Side-chain swaps in a minibinder against a bacterial GIY-YIG domain-containing protein

Target sequence: MTIDKCTHTFQELTYSILPTHMAKMKKAMAKPINMKVLMAGKKMTLKQLKRERDFSGCYVLLKNRKPFYVGISRSVIKRLTQHVKGKTHFAASLAYRMACEQRPHTLRRTFAMQDMQFQKEFNRAKMEIQSMDVAVIEINDPVELYLFEVFCAMQFGTCRFNTFTTH

Starting binder, 65 residues: FKAYFASLSPEQKKKWPFSLEFFELLYKRSKKLAVALFKMQKKAVKGEPITAADVREVRRAVEEQ

Modelled complex:
């Protein structure tokens, strides 16, 4: 591959590679798995996904059959498990943001997590996530993965929780 | 990014593969990646050659995540 093929590769990302990943994601979204499988452990989740090991990729959470949240991870099953089992605002970051929407505040995250009413909302959000479905696809190239997350979130309109702010 | 996109003609906007909204969201995700990719897209739109250094900058930005 020569340097001149970088322009081809760049335009290929835009007009071929990312749309191909989107088509795979839409196919996966037709037969999602339920997030509660993650509570049964990694082995059961792998069996449901017909995979031998964790993988790098993108996932879309579905609420009422509609895209709710887009995320990426180099270890998708590990990341999804954090969303439903995590006890901190780092691990269960989506649940934290959902709780913030229901109980807005300006406090530091650690102080907010100490509040009893906020903790109740955080735990409720984790249960809501557990009830959702999830579709996953494998993306091994890191550049494609980071770009697809943004591309996917824009296509599905998940900006409510896909703010991409790192906190 | 906003000022640059505002300076583009309708014909130039058709040659721009990623939108302003895409770059604004990507910037929140990774500042270095957004800047590196934006430079590369500007070069491609102008017909300037994409170098190995440009590609390495994009790859390095991802690796520094």
């Amino acid at each position: 591959m020569t340097i001149d093929k970088c322009t081809h590769t760049f335009q290929e990302l835009t007009y071929s590679i990312l749309p191909t990943h989107m088509a795979k994601m839409k196919k996966a979204m037709a037969k999602p798995i339920n997030m509660k499988v993650l509570m049964a452990g990694k082995k059961m989740t792998l069996k449901q996904l017909k995979r031998e090991r964790d993988f790098s990729g993108c996932y879309v959470l579905l609420k009422n059959r509609k895209p709710f949240y887009v995320g990426i991870s180099r270890s998708v099953i590990k990341r999804l498990t954090q969303h439903v089992k995590g006890k901190t605002h780092f691990a269960a970051s989506l649940a934290y943001r959902m709780a913030c929407e229901q109980r807005p505040h300006t406090l530091r995250r650690t102080f907010a997590m100490q509040d009893m009413q906020f903790q109740k909302e955080f735990n409720r959000a984790k249960m809501e996530i557990q009830s959702m479905d999830v579709a996953v696809i494998e993306i091994n190239d890191p550049v494609e993965l980071y770009l697809f997350e943004v591309f996917c979130a824009m296509q599905f309109g998940t900006c409510r929780f896909n703010t991409f702010t790192t906190h | 990014f906003k000022a640059y996109f505002a300076s583009l003609s309708p014909e130039q906007k058709k040659k721009w593969p990623f939108s302003l909204e895409f770059f604004e969201l990507l910037y929140k995700r990774s500042k270095k990646l957004a800047v590196a990719l934006f430079k590369m897209q500007k070069k491609a739109v102008k017909g300037e050659p994409i170098t190995a250094a440009d590609v390495r900058e994009v790859r390095r930005a991802v690796e520094e995540q």

The site was largely helical. It comprised target Phe10, Thr14, Tyr15 and Leu18, the loop before them, and a stretch from Asp141 to Phe164 that included Val143, Tyr146, Leu147, Glu149, Val150 and Met154. The binder met it with helices 3, 4 and 5 and nearby loops. None of these binders was made or tested, so all structures and effects on binding are predictions.

Each mutant was built on, and compared with, the best design up to that point, called the template.

1. p.Pro17Thr was expected to make no real difference. In a binder loop, proline had touched target Phe10, Thr14 and Tyr15. Threonine kept Thr14 and Tyr15 but lost Phe10, and binder Ile50 lost target Cys6. The rigid proline ring seemed dispensable, but the template stayed as it was.

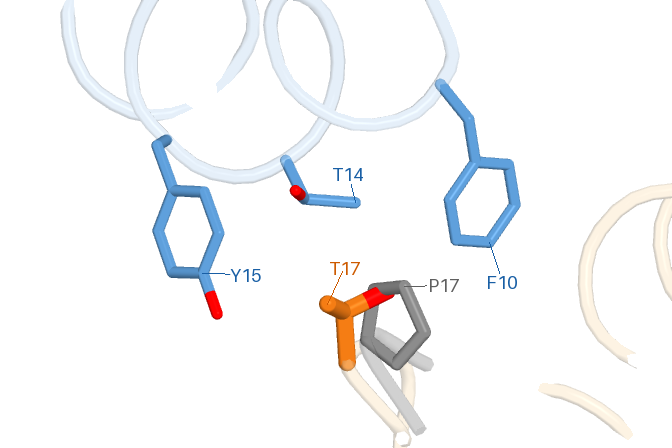
The p.Pro17Thr swap beside target Phe10, Thr14 and Tyr15, with the old side chain gray, the new one orange and target residues blue. The close-ups each come from a single predicted structure, whose polar contacts are dashed; some don't hold up in repeat predictions, and the text doesn't count them.

2. p.Leu26Met was expected to hurt and was dropped. Leucine in binder helix 3 had rested against target Leu147, whereas the mutant could not be placed reliably. Methionine is also hydrophobic but is unbranched and more flexible, so leucine's shape may have mattered.

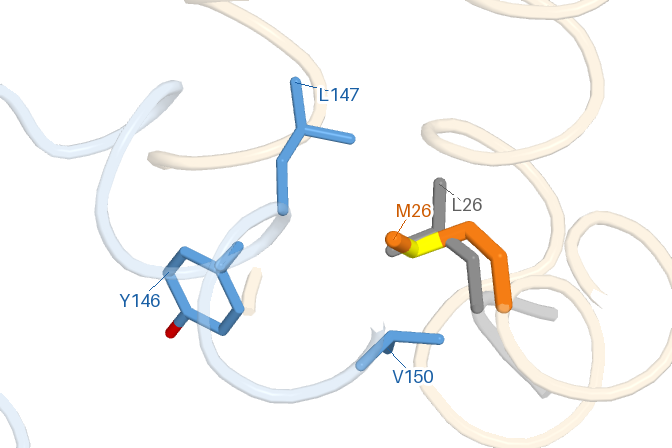
The p.Leu26Met swap with target Tyr146, Leu147 and Val150.

3. The pair p.Arg29Tyr/p.Val62Gln was also expected to hurt, and the template stood. Binder Arg29, in helix 3, had formed a salt bridge with target Glu149 and touched Tyr146 and Phe164. Binder Val62, in helix 5, had covered target Pro142, Val143 and Tyr146. No dependable binding mode emerged. Either the lost positive charge or the polar amide on a nonpolar patch could have been responsible.

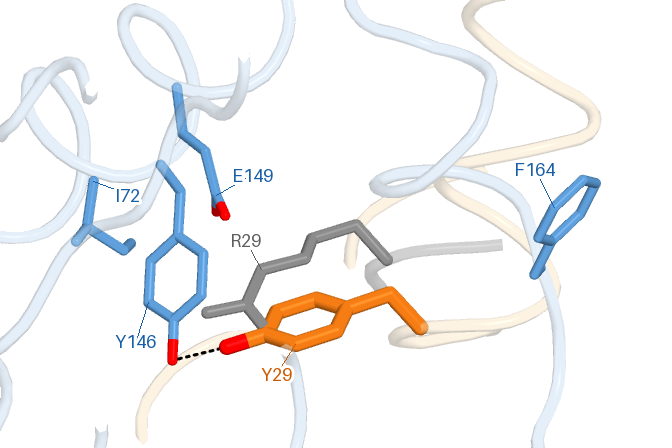
The p.Arg29Tyr swap among target Ile72, Tyr146, Glu149 and Phe164.

4. With p.Leu37Lys/p.Gln65Met, the expected effect was harmful, and neither swap was kept. Leu37 in binder helix 4 had spanned target Phe10 and Leu147, while the binder's terminal Gln65 had touched target Tyr146. The mutant's placement was uncertain. A charge between hydrophobic side chains was the likelier problem, though it was not tested alone.

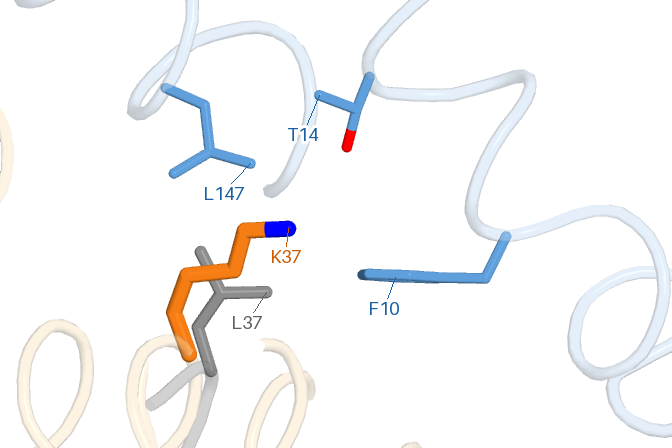
The p.Leu37Lys swap near target Phe10, Thr14 and Leu147.

5. p.Phe22Trp/p.Val58Met was set aside because it was expected to hurt. Phe22 in binder helix 3 had nestled among target Leu147, Val150, Phe151 and Met154, and Val58 in helix 5 had met target Val143. The prediction settled on no clear arrangement. Tryptophan may have crowded its site, although methionine could have contributed.

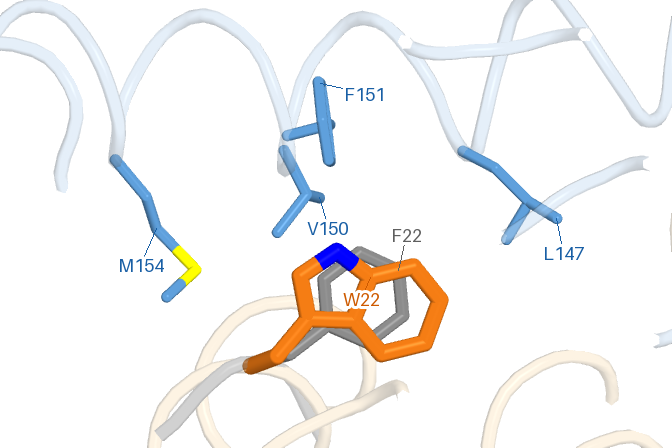
The p.Phe22Trp swap, laid onto the earlier design's pose, with target Leu147, Val150, Phe151 and Met154.

6. p.Val55Gln/p.Val58Leu was expected to help and became the template. Both helix 5 positions kept their partners, with binder residue 55 on target Cys6 and residue 58 on target Val143. Leucine may have filled the space better, and glutamine may have suited the polar target loop, but the contacts did not show which mattered.

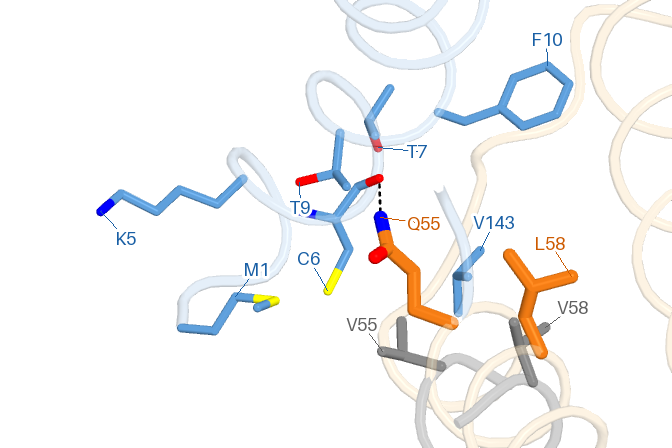
The p.Val55Gln/p.Val58Leu swaps with target residues including Cys6, Thr7, Phe10 and Val143.

7. On its own, p.Leu58Glu was expected to hurt, so leucine stayed. It had lain against target Val143, and with glutamate the complex could not be modelled with confidence. A carboxylate is costly to shield from water, and valine offers it no compensating hydrogen bond or charge.

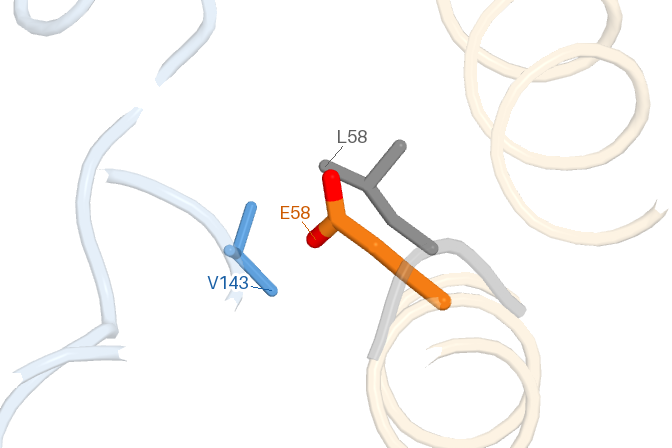
The p.Leu58Glu swap opposite target Val143.

8. p.Phe22Leu/p.Leu25Gln was expected to hurt badly and was discarded. In helix 3, binder Phe22 had engaged target Leu147, Val150, Phe151 and Met154, and binder Leu25 had touched Val150, Met154 and Phe164. No trustworthy docking remained. Shrinking one side chain while making its neighbour polar probably stripped much of the cover from this hydrophobic patch.

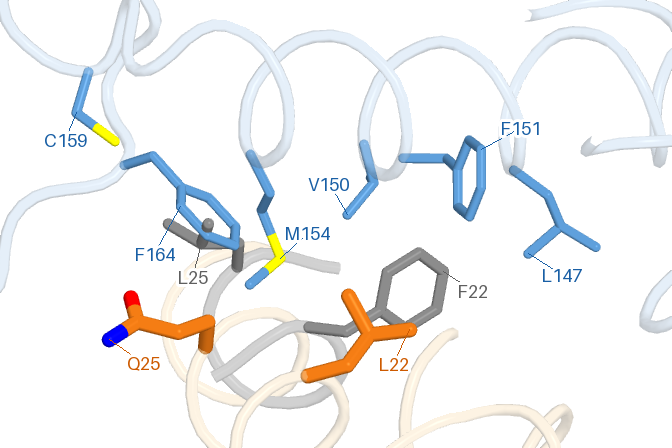
The p.Phe22Leu/p.Leu25Gln swaps with target residues including Leu147, Val150, Phe151, Met154 and Phe164.

9. For p.Glu21Phe, little change was expected, and the template was retained. Glutamate and phenylalanine both touched target Met154 from binder helix 3, and binder Arg29 picked up target Val150. Such different side chains faring alike suggested a tolerant position at the rim.

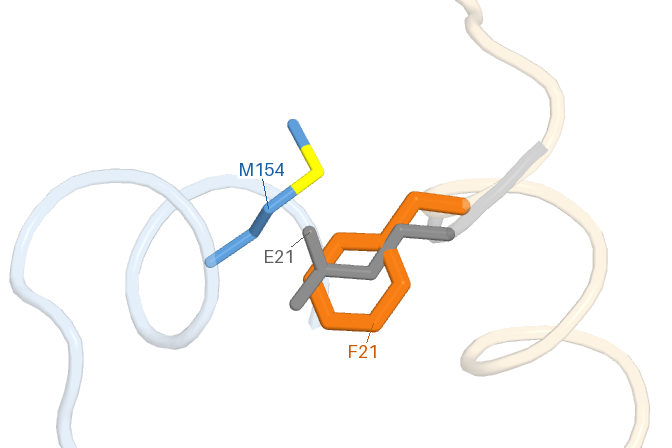
The p.Glu21Phe swap next to target Met154.

10. p.Val35Leu was expected neither to help nor to hurt, and was not adopted. Neither residue at this position in binder helix 4 made lasting contact with the target, so the extra carbon had little opportunity to matter.

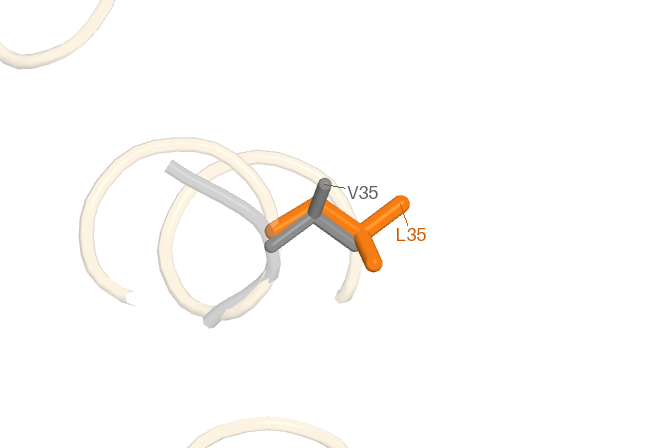
The p.Val35Leu swap, with no target residue close enough to be drawn.

11. p.Trp16Met/p.Ser30Tyr was expected to help, and both swaps entered the template. At binder loop position 16, methionine gave up tryptophan's contact with target Phe10. At loop position 30, serine had made no stable contact, but tyrosine lay against target Tyr146 and Val150 and hydrogen-bonded to Glu149. Binder Arg29 gained target Val150 and lost a backbone hydrogen bond to Phe164, while binder Leu25 lost Val150. Tyrosine's ring and hydroxyl offered a plausible explanation, though its effect was not isolated.

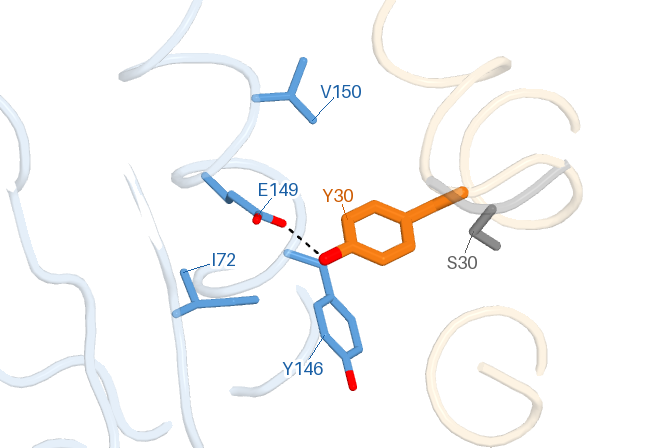
The p.Ser30Tyr swap among target Ile72, Tyr146, Glu149 and Val150.

12. Together, p.Val62Gln/p.Gln65Met were expected to hurt, leaving the template unchanged. Binder residue 62 still touched target Pro142, Val143 and Tyr146, and residue 65 still touched Tyr146, so the contacts did not explain the loss. Glutamine may have been too long or polar for position 62. However, each swap had appeared in an earlier losing pair, and neither was tested singly.

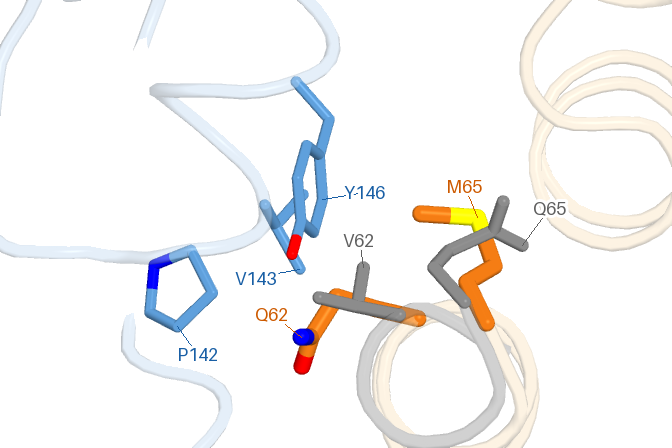
The p.Val62Gln/p.Gln65Met swaps over target Pro142, Val143 and Tyr146.

13. The expected effect of p.Tyr30Phe/p.Val62Ala was about neutral, and neither swap was taken up here. Binder Phe30 kept target Tyr146 but lost Val150 and, lacking a hydroxyl, the hydrogen bond to Glu149. Binder Ala62 retained valine's partners, target Pro142, Val143 and Tyr146. Either the hydrogen bond was worth little or alanine offset its loss.

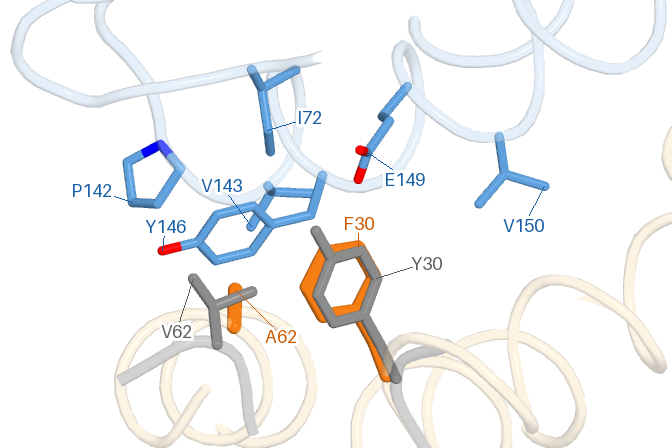
The p.Tyr30Phe/p.Val62Ala swaps with target residues including Pro142, Val143, Tyr146, Glu149 and Val150.

14. p.Ala6Asp/p.Val62Ala was expected to help and supplied the next template. Position 6 in binder helix 1 had no persistent target contact before or after. Binder Ala62 again reached target Pro142, Val143 and Tyr146, while binder Gln55 gained target His8 and binder Pro17 lost target Tyr15. A smaller residue at 62 may have let helix 5 sit more comfortably, but an indirect effect of the aspartate remained possible.

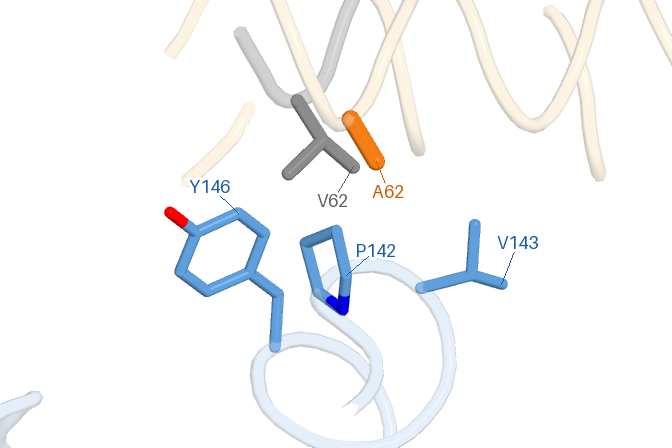
The p.Val62Ala swap facing target Pro142, Val143 and Tyr146.

15. p.Phe18Ile/p.Gln55Asn was expected to hurt and went no further. In the binder loop, Phe18 had touched target Phe10 and Leu18, whereas isoleucine reached only Thr14. Binder Gln55 had touched target Cys6 and His8 and hydrogen-bonded to the His8 backbone, but asparagine held none of these. Binder Arg59 lost its hydrogen bond to target His8, and binder Ala62 lost target Pro142, although packing gains appeared elsewhere. Both replacements may simply have been too short.

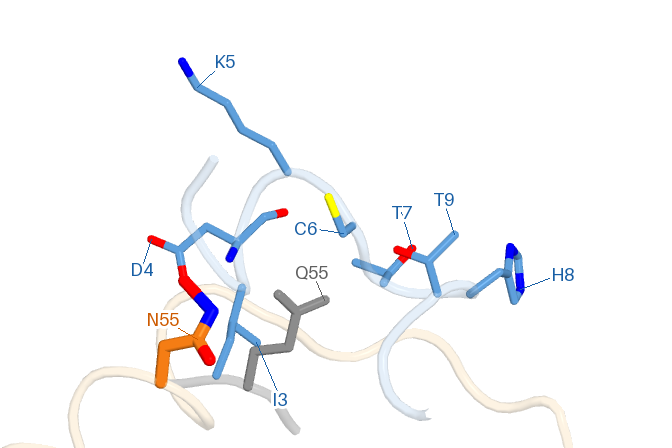
The p.Gln55Asn swap beside the target segment from Ile3 to Thr9, including Cys6 and His8.

16. p.Phe18Met/p.Ala44Gly, too, was expected to hurt and was rejected. Binder Met18 exchanged target Phe10 and Leu18 for Thr14 and Phe151. In binder helix 4, glycine lost the contact that alanine's methyl had made with target Phe10. Binder Gln55 also let go of target Cys6 and His8, while binder Pro17 regained target Tyr15. Uncovering Phe10 was a plausible cause, and glycine may also have loosened the helix.

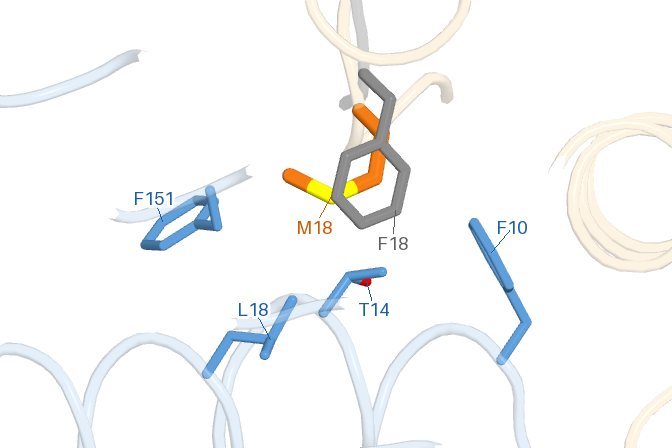
The p.Phe18Met swap among target Phe10, Thr14, Leu18 and Phe151.

17. No appreciable change was expected from p.Lys28Pro/p.Gln55Val, so the template held. In binder helix 3, Lys28 had leaned on target Phe164, which proline only grazed. Binder Val55 touched target Thr9 instead of Cys6 and His8, giving up the backbone hydrogen bond. Binder Arg59 also lost its bond to target His8, amid other packing gains and losses. These peripheral interactions seemed replaceable, even with proline's tendency to disturb helices.

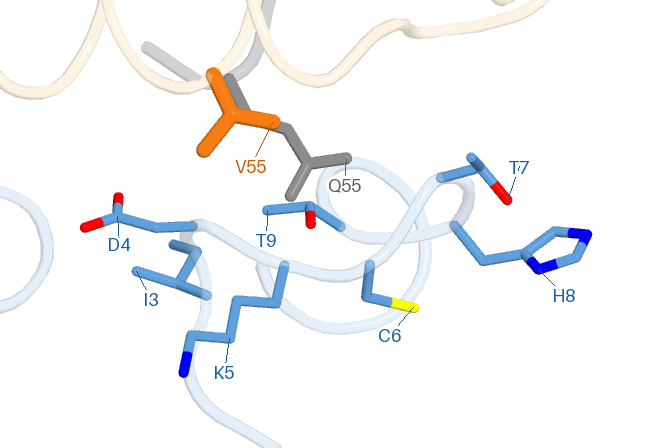
The p.Gln55Val swap alongside the target segment from Ile3 to Thr9.

18. p.Phe1Met/p.Met40Gln was expected to help, and the template took both swaps. The binder's first residue had no regular target contact in either form. In helix 4, binder Met40 had packed against target Phe10, which glutamine merely brushed. Binder Ile50 now reached Phe10, and binder Gln55 lost its packing against target His8. Some repacking around Phe10 was possible, but the contacts did not clearly account for the gain.

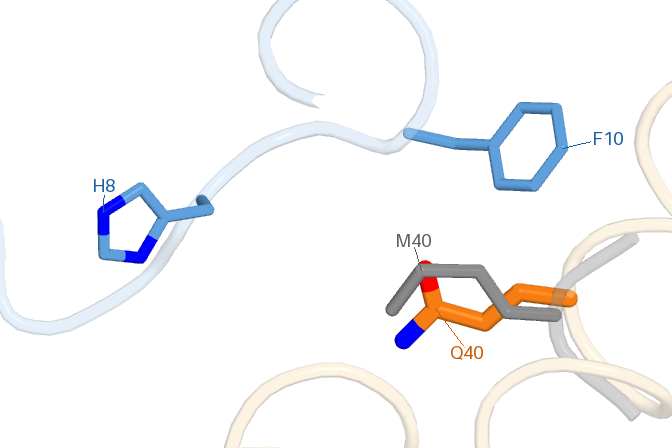
The p.Met40Gln swap near target His8 and Phe10.

19. The single swap p.Leu37Phe was expected to help and was carried forward. Like leucine, phenylalanine bridged target Phe10 and Leu147 from binder helix 4. Binder Gln40 now rested properly on Phe10, while binder Arg29 lost target Val150. The larger aromatic side chain probably filled this hydrophobic space more fully, a reading consistent with the earlier loss by the pair containing lysine here.

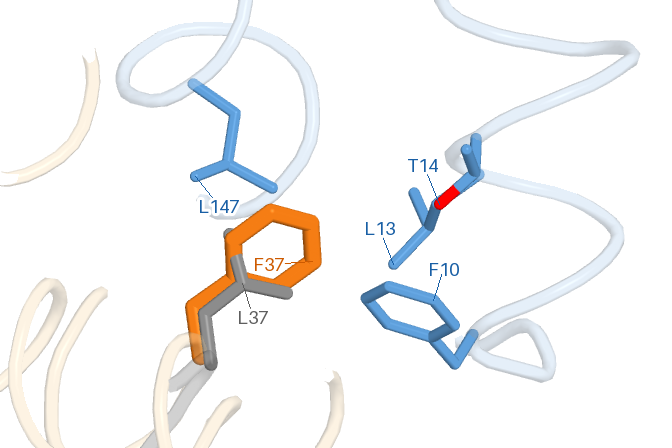
The p.Leu37Phe swap with target Phe10, Leu13, Thr14 and Leu147.

The best design overall was mutant 19, carrying p.Phe1Met/p.Ala6Asp/p.Trp16Met/p.Ser30Tyr/p.Leu37Phe/p.Met40Gln/p.Val55Gln/p.Val58Leu/p.Val62Ala. Its interface was modelled with confidence, and it was predicted to bind far better than the starting binder.

Final sequence: MKAYFDSLSPEQKKKMPFSLEFFELLYKRYKKLAVAFFKQQKKAVKGEPITAADQRELRRAAEEQ

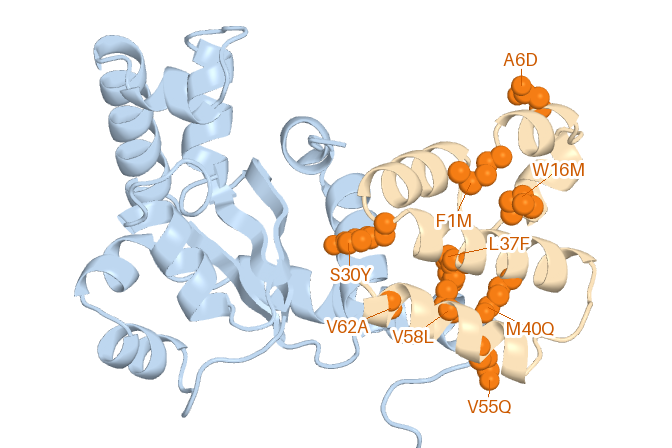
The whole final complex, with the target pale blue, the binder pale orange and side chains that differ from the start as orange spheres.

For this target, the predictions favored close hydrophobic cover of Phe10 and of the patch formed by Leu147, Val150, Phe151 and Met154. In the binder, that meant phenylalanine at 18, 22 and 37, leucine at 25 and 26, and alanine at 44. The preferences at 26 and 37 rested on single swaps, while the others were inferred from pairs.

Along target Pro142, Val143 and Tyr146, the favored binder had leucine at 58 and a small nonpolar residue at 62. Its Arg29 and Arg59 paired with target Glu149 and Asp141, respectively, and its Tyr30 combined a ring against target Tyr146 with a hydrogen bond to Glu149, although that bond was not shown to be necessary. Binder positions 17, 21 and 35 tolerated the alternatives tried, and 55 appeared to accept either glutamine or valine.

The predictions disfavored glutamate at binder position 58 and methionine at 26. Paired swaps also argued, less directly, against lysine at 37, glutamine at 25 or 62, glycine at 44, and replacing Phe18, Phe22 or Arg29. Above all, they favored keeping the nonpolar face of helix 3 intact, since altering Phe22 and Leu25 together gave the largest expected loss.